# Side-chain requirements of a nanobody against a bacterial acyl carrier protein

The chemical problem at this site was to cover nonpolar surface that lies close beside charged groups. On the target, an acyl carrier protein from Pseudomonadota, helical leucine, alanine, valine and methionine residues and nearby loop phenylalanines sit among aspartates, a lysine and an arginine. The binder was a 121-residue nanobody (VHH), numbered sequentially along its chain. All structures and outcomes below were computed, and none was measured.

Target sequence: MSEQQVFEHISTIVTRILSDKGQSPATLTPSTELLGGGVGIDSLDLAMLVRELEEVMGFDPFENGFIEFRTAGELAKLYVR

Starting nanobody: EVQLVESGGGLVQAGGSLRLSCAASGRSISNYIVGWFRQAPGKERTFVARISGSGGEIYYADSVKGRFTISRDNAKNTVYLQMNSLKPEDTAIYYCAAIHEESTNPNDLYWGQGTQVTVSS

In silico complex, binder last:
Amino acid sequence: MSEQQVFEHISTIVTRILSDKGQSPATLTPSTELLGGGVGIDSLDLAMLVRELEEVMGFDPFENGFIEFRTAGELAKLYVR
Amino acid sequence: EVQLVESGGGLVQAGGSLRLSCAASGRSISNYIVGWFRQAPGKERTFVARISGSGGEIYYADSVKGRFTISRDNAKNTVYLQMNSLKPEDTAIYYCAAIHEESTNPNDLYWGQGTQVTVSS
């Protein structure tokens, strides 16, 4: 799966998370910071995003320890094999 | 290390009420975001409600808004979900989850083991 395809999954999940909270949708780019970047998601939302990505992608890039990321693009790269 | 234990589930008739508790141990969860999620048989786990560490930011899924109330009692290290006007579609295993509000690491998320809620018509 390409980095762009992973990024599109991230965008879709973030949009649903915000909708579930009754908040306005956010437009993400690969450079968008997921926490504190004006997106409106918090630490719980981020944890749920990663859990859903694991289900979609079929593996967990964090299984052997945390790999730091800040942006949507950085998160997407962790799922590219 | 935080451990979460849900309680208060059970069988109730439609229109009834239940109060779920999410009791935390190991450390204070006063600076943790705590959420309730539910999973019906054959369905994915979905958001129900969440409350910030301060208690000032509260969000509900549209399907429960006006019927469910989330609250916290930091002195008891516990978060509650008051469920009123229950419907058969509320039948699910209810899970609480908690993460420190400043965490940037998704692996810092803690889950309880769940409590069954069954609403009969």

In the starting model, the binder's I33 and I99 lay against target L44, and its R50 formed salt bridges with target D42 and D45. The CDR3 loop made backbone hydrogen bonds to target S43 and reached target F66. Each step was compared with the reference, the best design up to that point.

## 1. S103L

S103L, in CDR3, made predicted affinity fall sharply. Leucine kept the backbone hydrogen bond to target S43 and added no contact, while the binder's P106 exchanged target F69 for F62. The larger side chain may have displaced the loop, although the contacts did not explain the size of the loss. The starting design remained the reference.

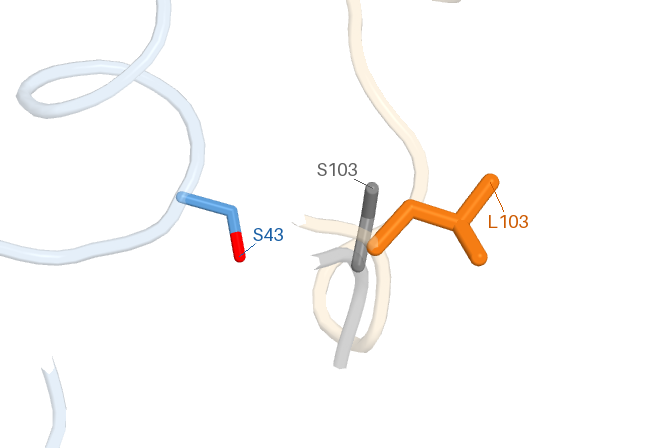
S103L beside target S43, with the old side chain in gray, the new one in orange and target residues in blue. Each close-up shows one of several predicted models, with close polar atoms joined by dashes; the text goes by what most predictions agree on, which may be fewer bonds.

## 2. Y59I

Y59I, in CDR2, was predicted to be neutral. Isoleucine still rested against target K21 but could not reproduce the tyrosine's hydrogen bond to target Q23. The salt bridge from binder R50 to target D45 also disappeared, suggesting that neither polar link contributed much. The mutation was not kept.

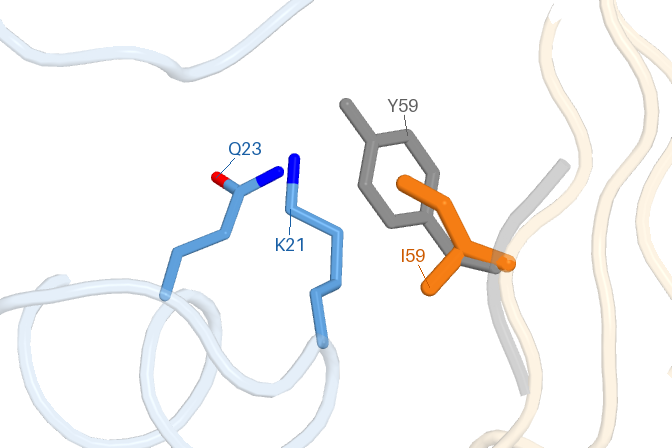
Y59I with target K21 and Q23.

## 3. Y59V/I99A/T104S/N105R

Y59V/I99A/T104S/N105R scored far below the reference and was discarded. In the binder, V59 only grazed target K21 and S104 gave up target L35, while A99 still met target S43 and L44 and R105 still met target F66. Binder R50 lost target L44 and D45, and the hydrogen bond to target S43 passed from binder S103 to H100. Shortening several side chains plausibly loosened the fit, but no single mutation could be blamed.

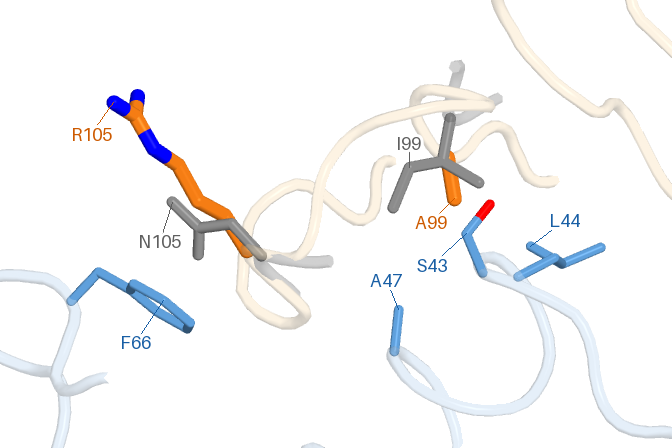
I99A and N105R with target S43, L44, A47 and F66.

## 4. G35S

With G35S, in CDR1, predicted affinity rose. Glycine had scarcely reached target L44, whereas serine sat against it. The binder's L109 also gained target L44, its I33 gained target S43 and its F47 gained target K21, though its T104 slipped from target L35. A small side chain may have filled spare room beside the target's leucine. This design became the reference.

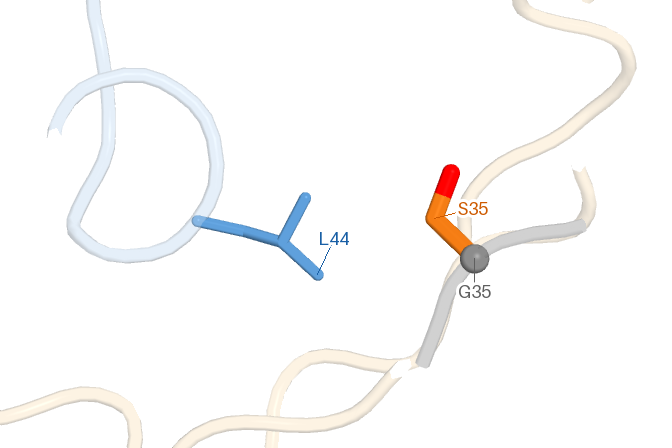
G35S with target L44.

## 5. I33A/S35N/I99M/S103I

The predicted effect of I33A/S35N/I99M/S103I was strongly negative. The binder could not be placed reliably on the target, so the new contacts were unknown. In the reference, binder I33, S35 and I99 had all touched target L44, and reshaping them together may have spoiled its enclosure. The set was dropped with individual contributions unresolved.

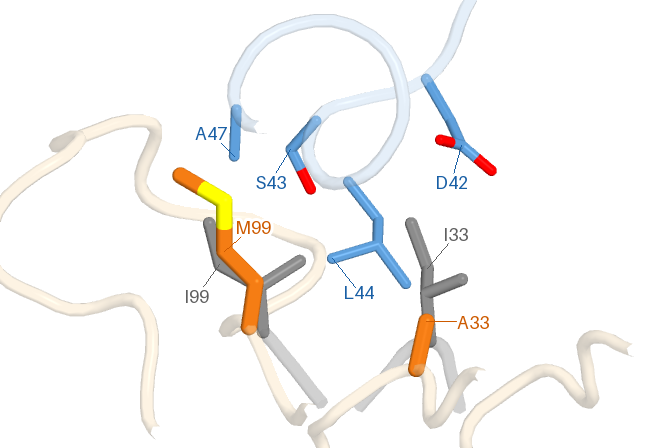
I99M and I33A with target D42, S43, L44 and A47.

## 6. S35I/R50Y/A98M/E101Q

S35I/R50Y/A98M/E101Q was expected to be a much weaker binder and was not retained. This complex also lacked a dependable model. Binder positions 35, 50 and 98 had all bordered target L44, so bulky replacements there may have crowded it. Tyrosine also removed the charge that had paired with target D42 and D45, while the effect of glutamine on the backbone bond to target S43 was unknown.

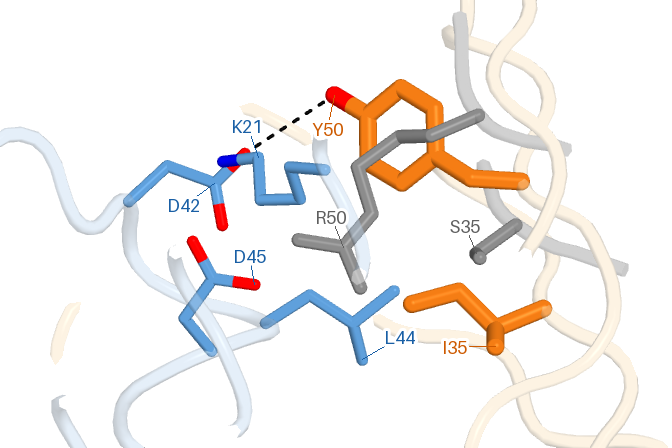
R50Y and S35I with target K21, D42, L44 and D45.

## 7. Y59I

Y59I, now on the S35 background, left predicted affinity essentially unchanged. The reference tyrosine already lacked its hydrogen bond to target Q23, and isoleucine preserved the contact with target K21. Binder P106 gained target F62, and binder R45 moved away from the similarly charged target R51, without net benefit. Tyrosine stayed.

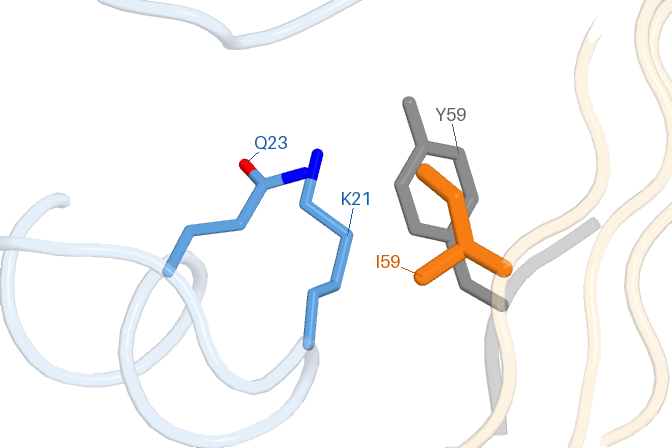
Y59I with target K21 and Q23.

## 8. R50Q

R50Q, in CDR2, was predicted to be beneficial. Arginine had bridged to target D42 and D45 and touched target L44, but it also brought positive charge close to target K21. Glutamine replaced these interactions with a hydrogen bond to target D42, and binder I33 lost target S43. Relief of repulsion, or the lower cost of burying a neutral group, may have outweighed the lost salt bridges. The G35S/R50Q design became the reference.

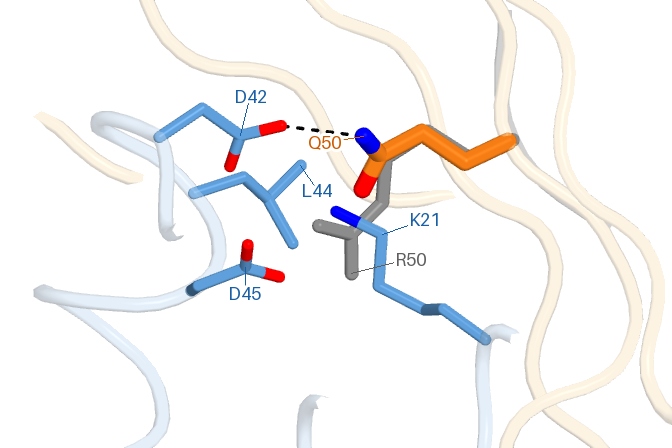
R50Q with target K21, D42, L44 and D45.

## 9. Y59I

Y59I, made alongside Q50, scored level with the reference. Isoleucine held target K21 but lost the tyrosine's contact with target Q23, while binder Q50 gained a hydrogen bond to target K21. An aromatic ring again appeared dispensable here. The reference did not change.

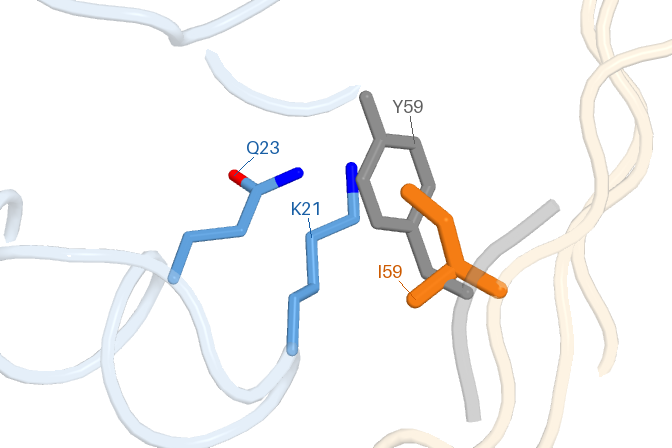
Y59I with target K21 and Q23.

## 10. I99L

For I99L, in CDR3, the predicted effect was negative. Both isomers touched target S43 and L44, but their neighbors rearranged. Binder Q50 switched its hydrogen bond from target D42 to K21, binder H100 replaced S103 in bonding to target S43, and binder P106 gained target F62. Isoleucine's branch near the backbone may have supported the loop better, and it was retained.

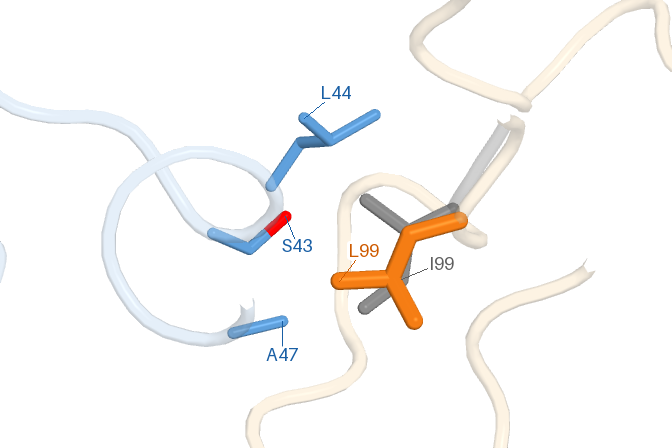
I99L with target S43, L44 and A47.

## 11. T104F

T104F, in CDR3, was expected to bind about as well as the reference. Threonine had only brushed target L35, L46 and F66, whereas the ring settled against them. Binder I33 regained target S43, binder P106 reached target F62, and binder N107 hydrogen-bonded to that residue's backbone. The pairing suited this nonpolar patch, and the contacts did not explain the absence of a gain. The mutation was not adopted at this step.

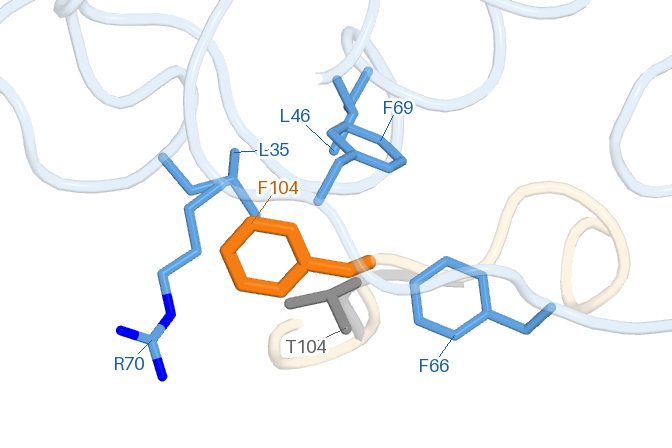
T104F with target L35, L46, F66, F69 and R70.

## 12. Y59F

Y59F had no appreciable effect on predicted affinity. Phenylalanine lay against target K21 and Q23 just as tyrosine had, implying that the hydroxyl added little. The reference kept tyrosine.

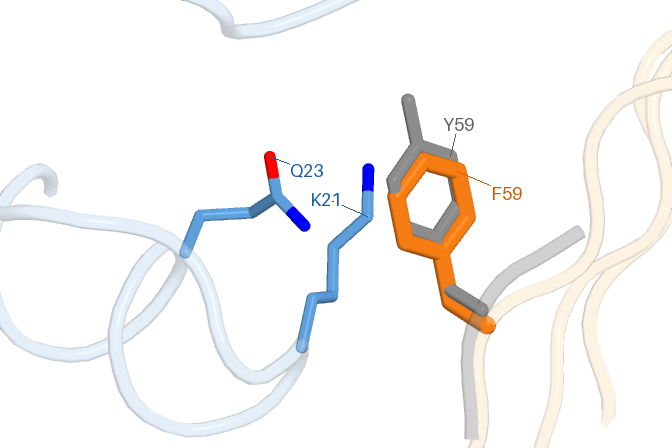
Y59F with target K21 and Q23.

## 13. S103I

S103I was predicted to be deleterious and was set aside. Isoleucine lost the backbone hydrogen bond to target S43 and stayed only marginally in contact, while binder H100 took up that bond and binder T104 gained target L35. Since leucine had kept the bond in step 1 and also scored poorly, the likelier shared cause was nonpolar bulk with little to bury against.

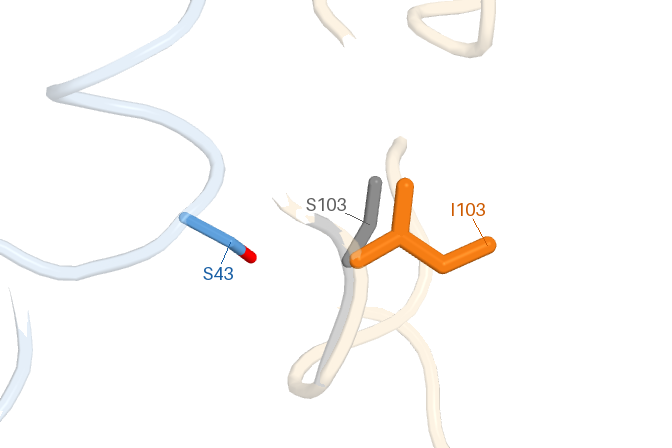
S103I with target S43.

## 14. P106I

P106I, in CDR3, lowered predicted affinity. Isoleucine preserved the contacts with target A47 and V50 but lost target F66. Proline's compact ring probably fitted the aromatic side chain better and may also have stiffened the loop. Proline was kept.

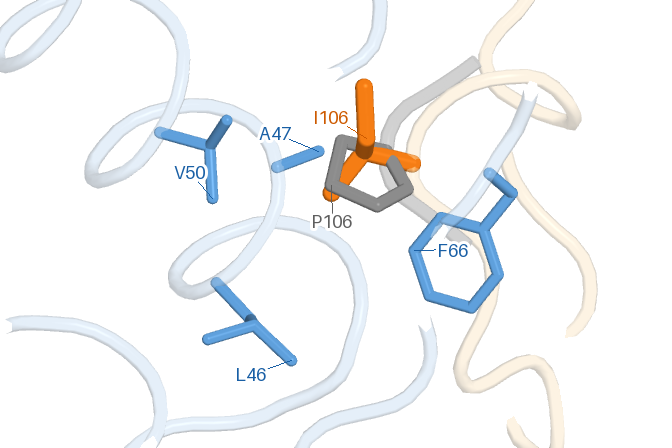
P106I with target L46, A47, V50 and F66.

## 15. Y32D/S35G/S103D/T104F

Y32D/S35G/S103D/T104F scored above the reference and replaced it. Binder F104 lay against target L35, L46 and F66, as in step 11, and now also against target S43, A47 and F69. Neither new aspartate engaged the target consistently, so the bond from position 103 to target S43 was gone. The restored glycine only skimmed target L44, a contact that binder L109 lost and binder Q50 gained. Binder P106 moved from target A47 to F62.

Because T104F alone had been neutral, the gain could not be credited to the ring by itself. The accompanying mutations may have let it seat more deeply.

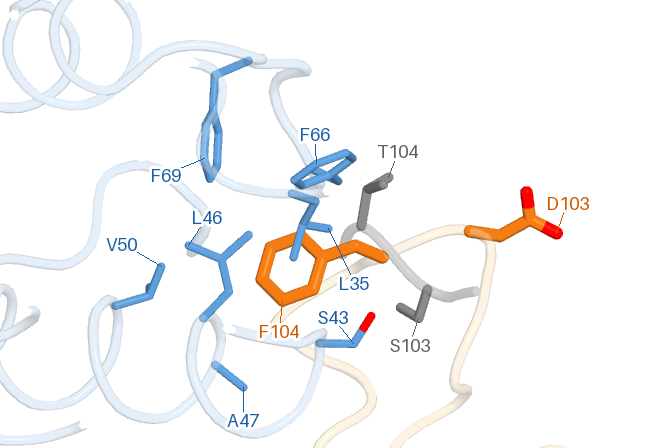
T104F and S103D with target L35, S43, L46, A47, V50, F66 and F69.

## 16. Q50R/E102N/N107G/D108N

With Q50R/E102N/N107G/D108N, predicted affinity fell steeply. Arginine restored the salt bridges to target D42 and D45, along with the unfavorable approach to target K21. Glycine at 107 lost the hydrogen bond to the backbone of target F62, while positions 102 and 108 made no lasting contact before or after. Like charges also met elsewhere, binder E44 near target E55 and binder R45 near target R51. The result agreed with step 8 but did not isolate arginine, and the set was discarded.

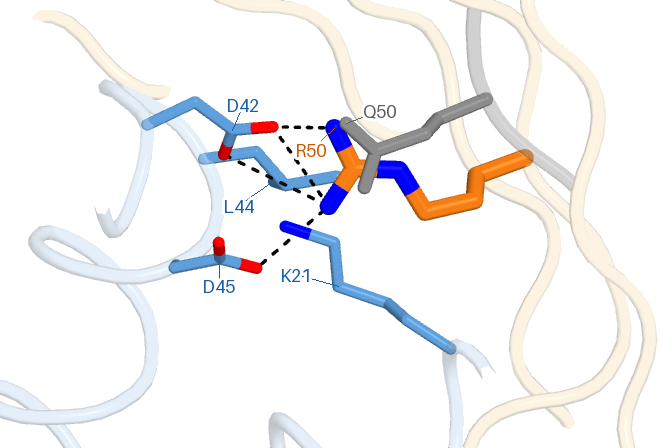
Q50R with target K21, D42, L44 and D45.

## The best design and what the target favored

The design from step 15 was the best overall, with a confidently modelled interface and a predicted affinity far above that of the start. It carried Y32D/R50Q/S103D/T104F, position 35 having returned to glycine.

Final nanobody: EVQLVESGGGLVQAGGSLRLSCAASGRSISNDIVGWFRQAPGKERTFVAQISGSGGEIYYADSVKGRFTISRDNAKNTVYLQMNSLKPEDTAIYYCAAIHEEDFNPNDLYWGQGTQVTVSS

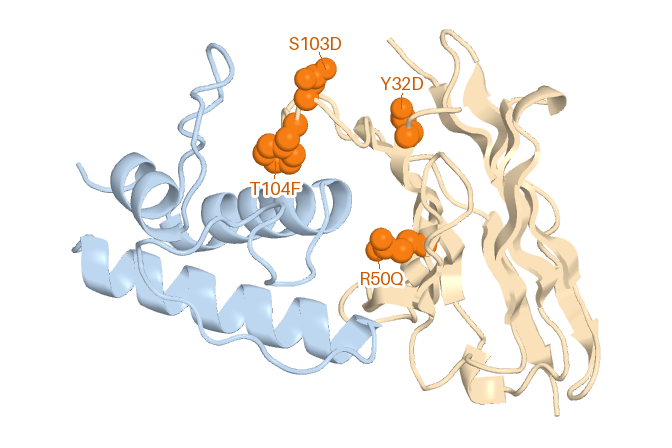
The whole final complex, with the target in pale blue, the binder in pale orange and side chains that differ from the start as orange spheres.

The predictions favored close nonpolar cover for target L44, supplied by binder I33, F37 and I99, with isoleucine preferred to leucine at 99. Binder position 35 accommodated glycine or serine, and serine helped when tested alone. Between target D42 and K21, neutral glutamine at binder position 50 was preferred to arginine.

On the target's phenylalanine-rich patch, the models favored proline at binder position 106 and, only in combination with other mutations, phenylalanine at 104. Binder E101 and N107 supplied hydrogen bonds to target S43 and the F62 backbone, and framework F37 and W111 covered target M48, though none was tested alone. Binder position 59, against target K21, accepted tyrosine, phenylalanine or isoleucine.

The predictions argued against bulky aliphatic residues at binder position 103, where the better designs carried serine or aspartate. They also disfavored positive charge beside target K21 and the simultaneous reshaping of several side chains around target L44.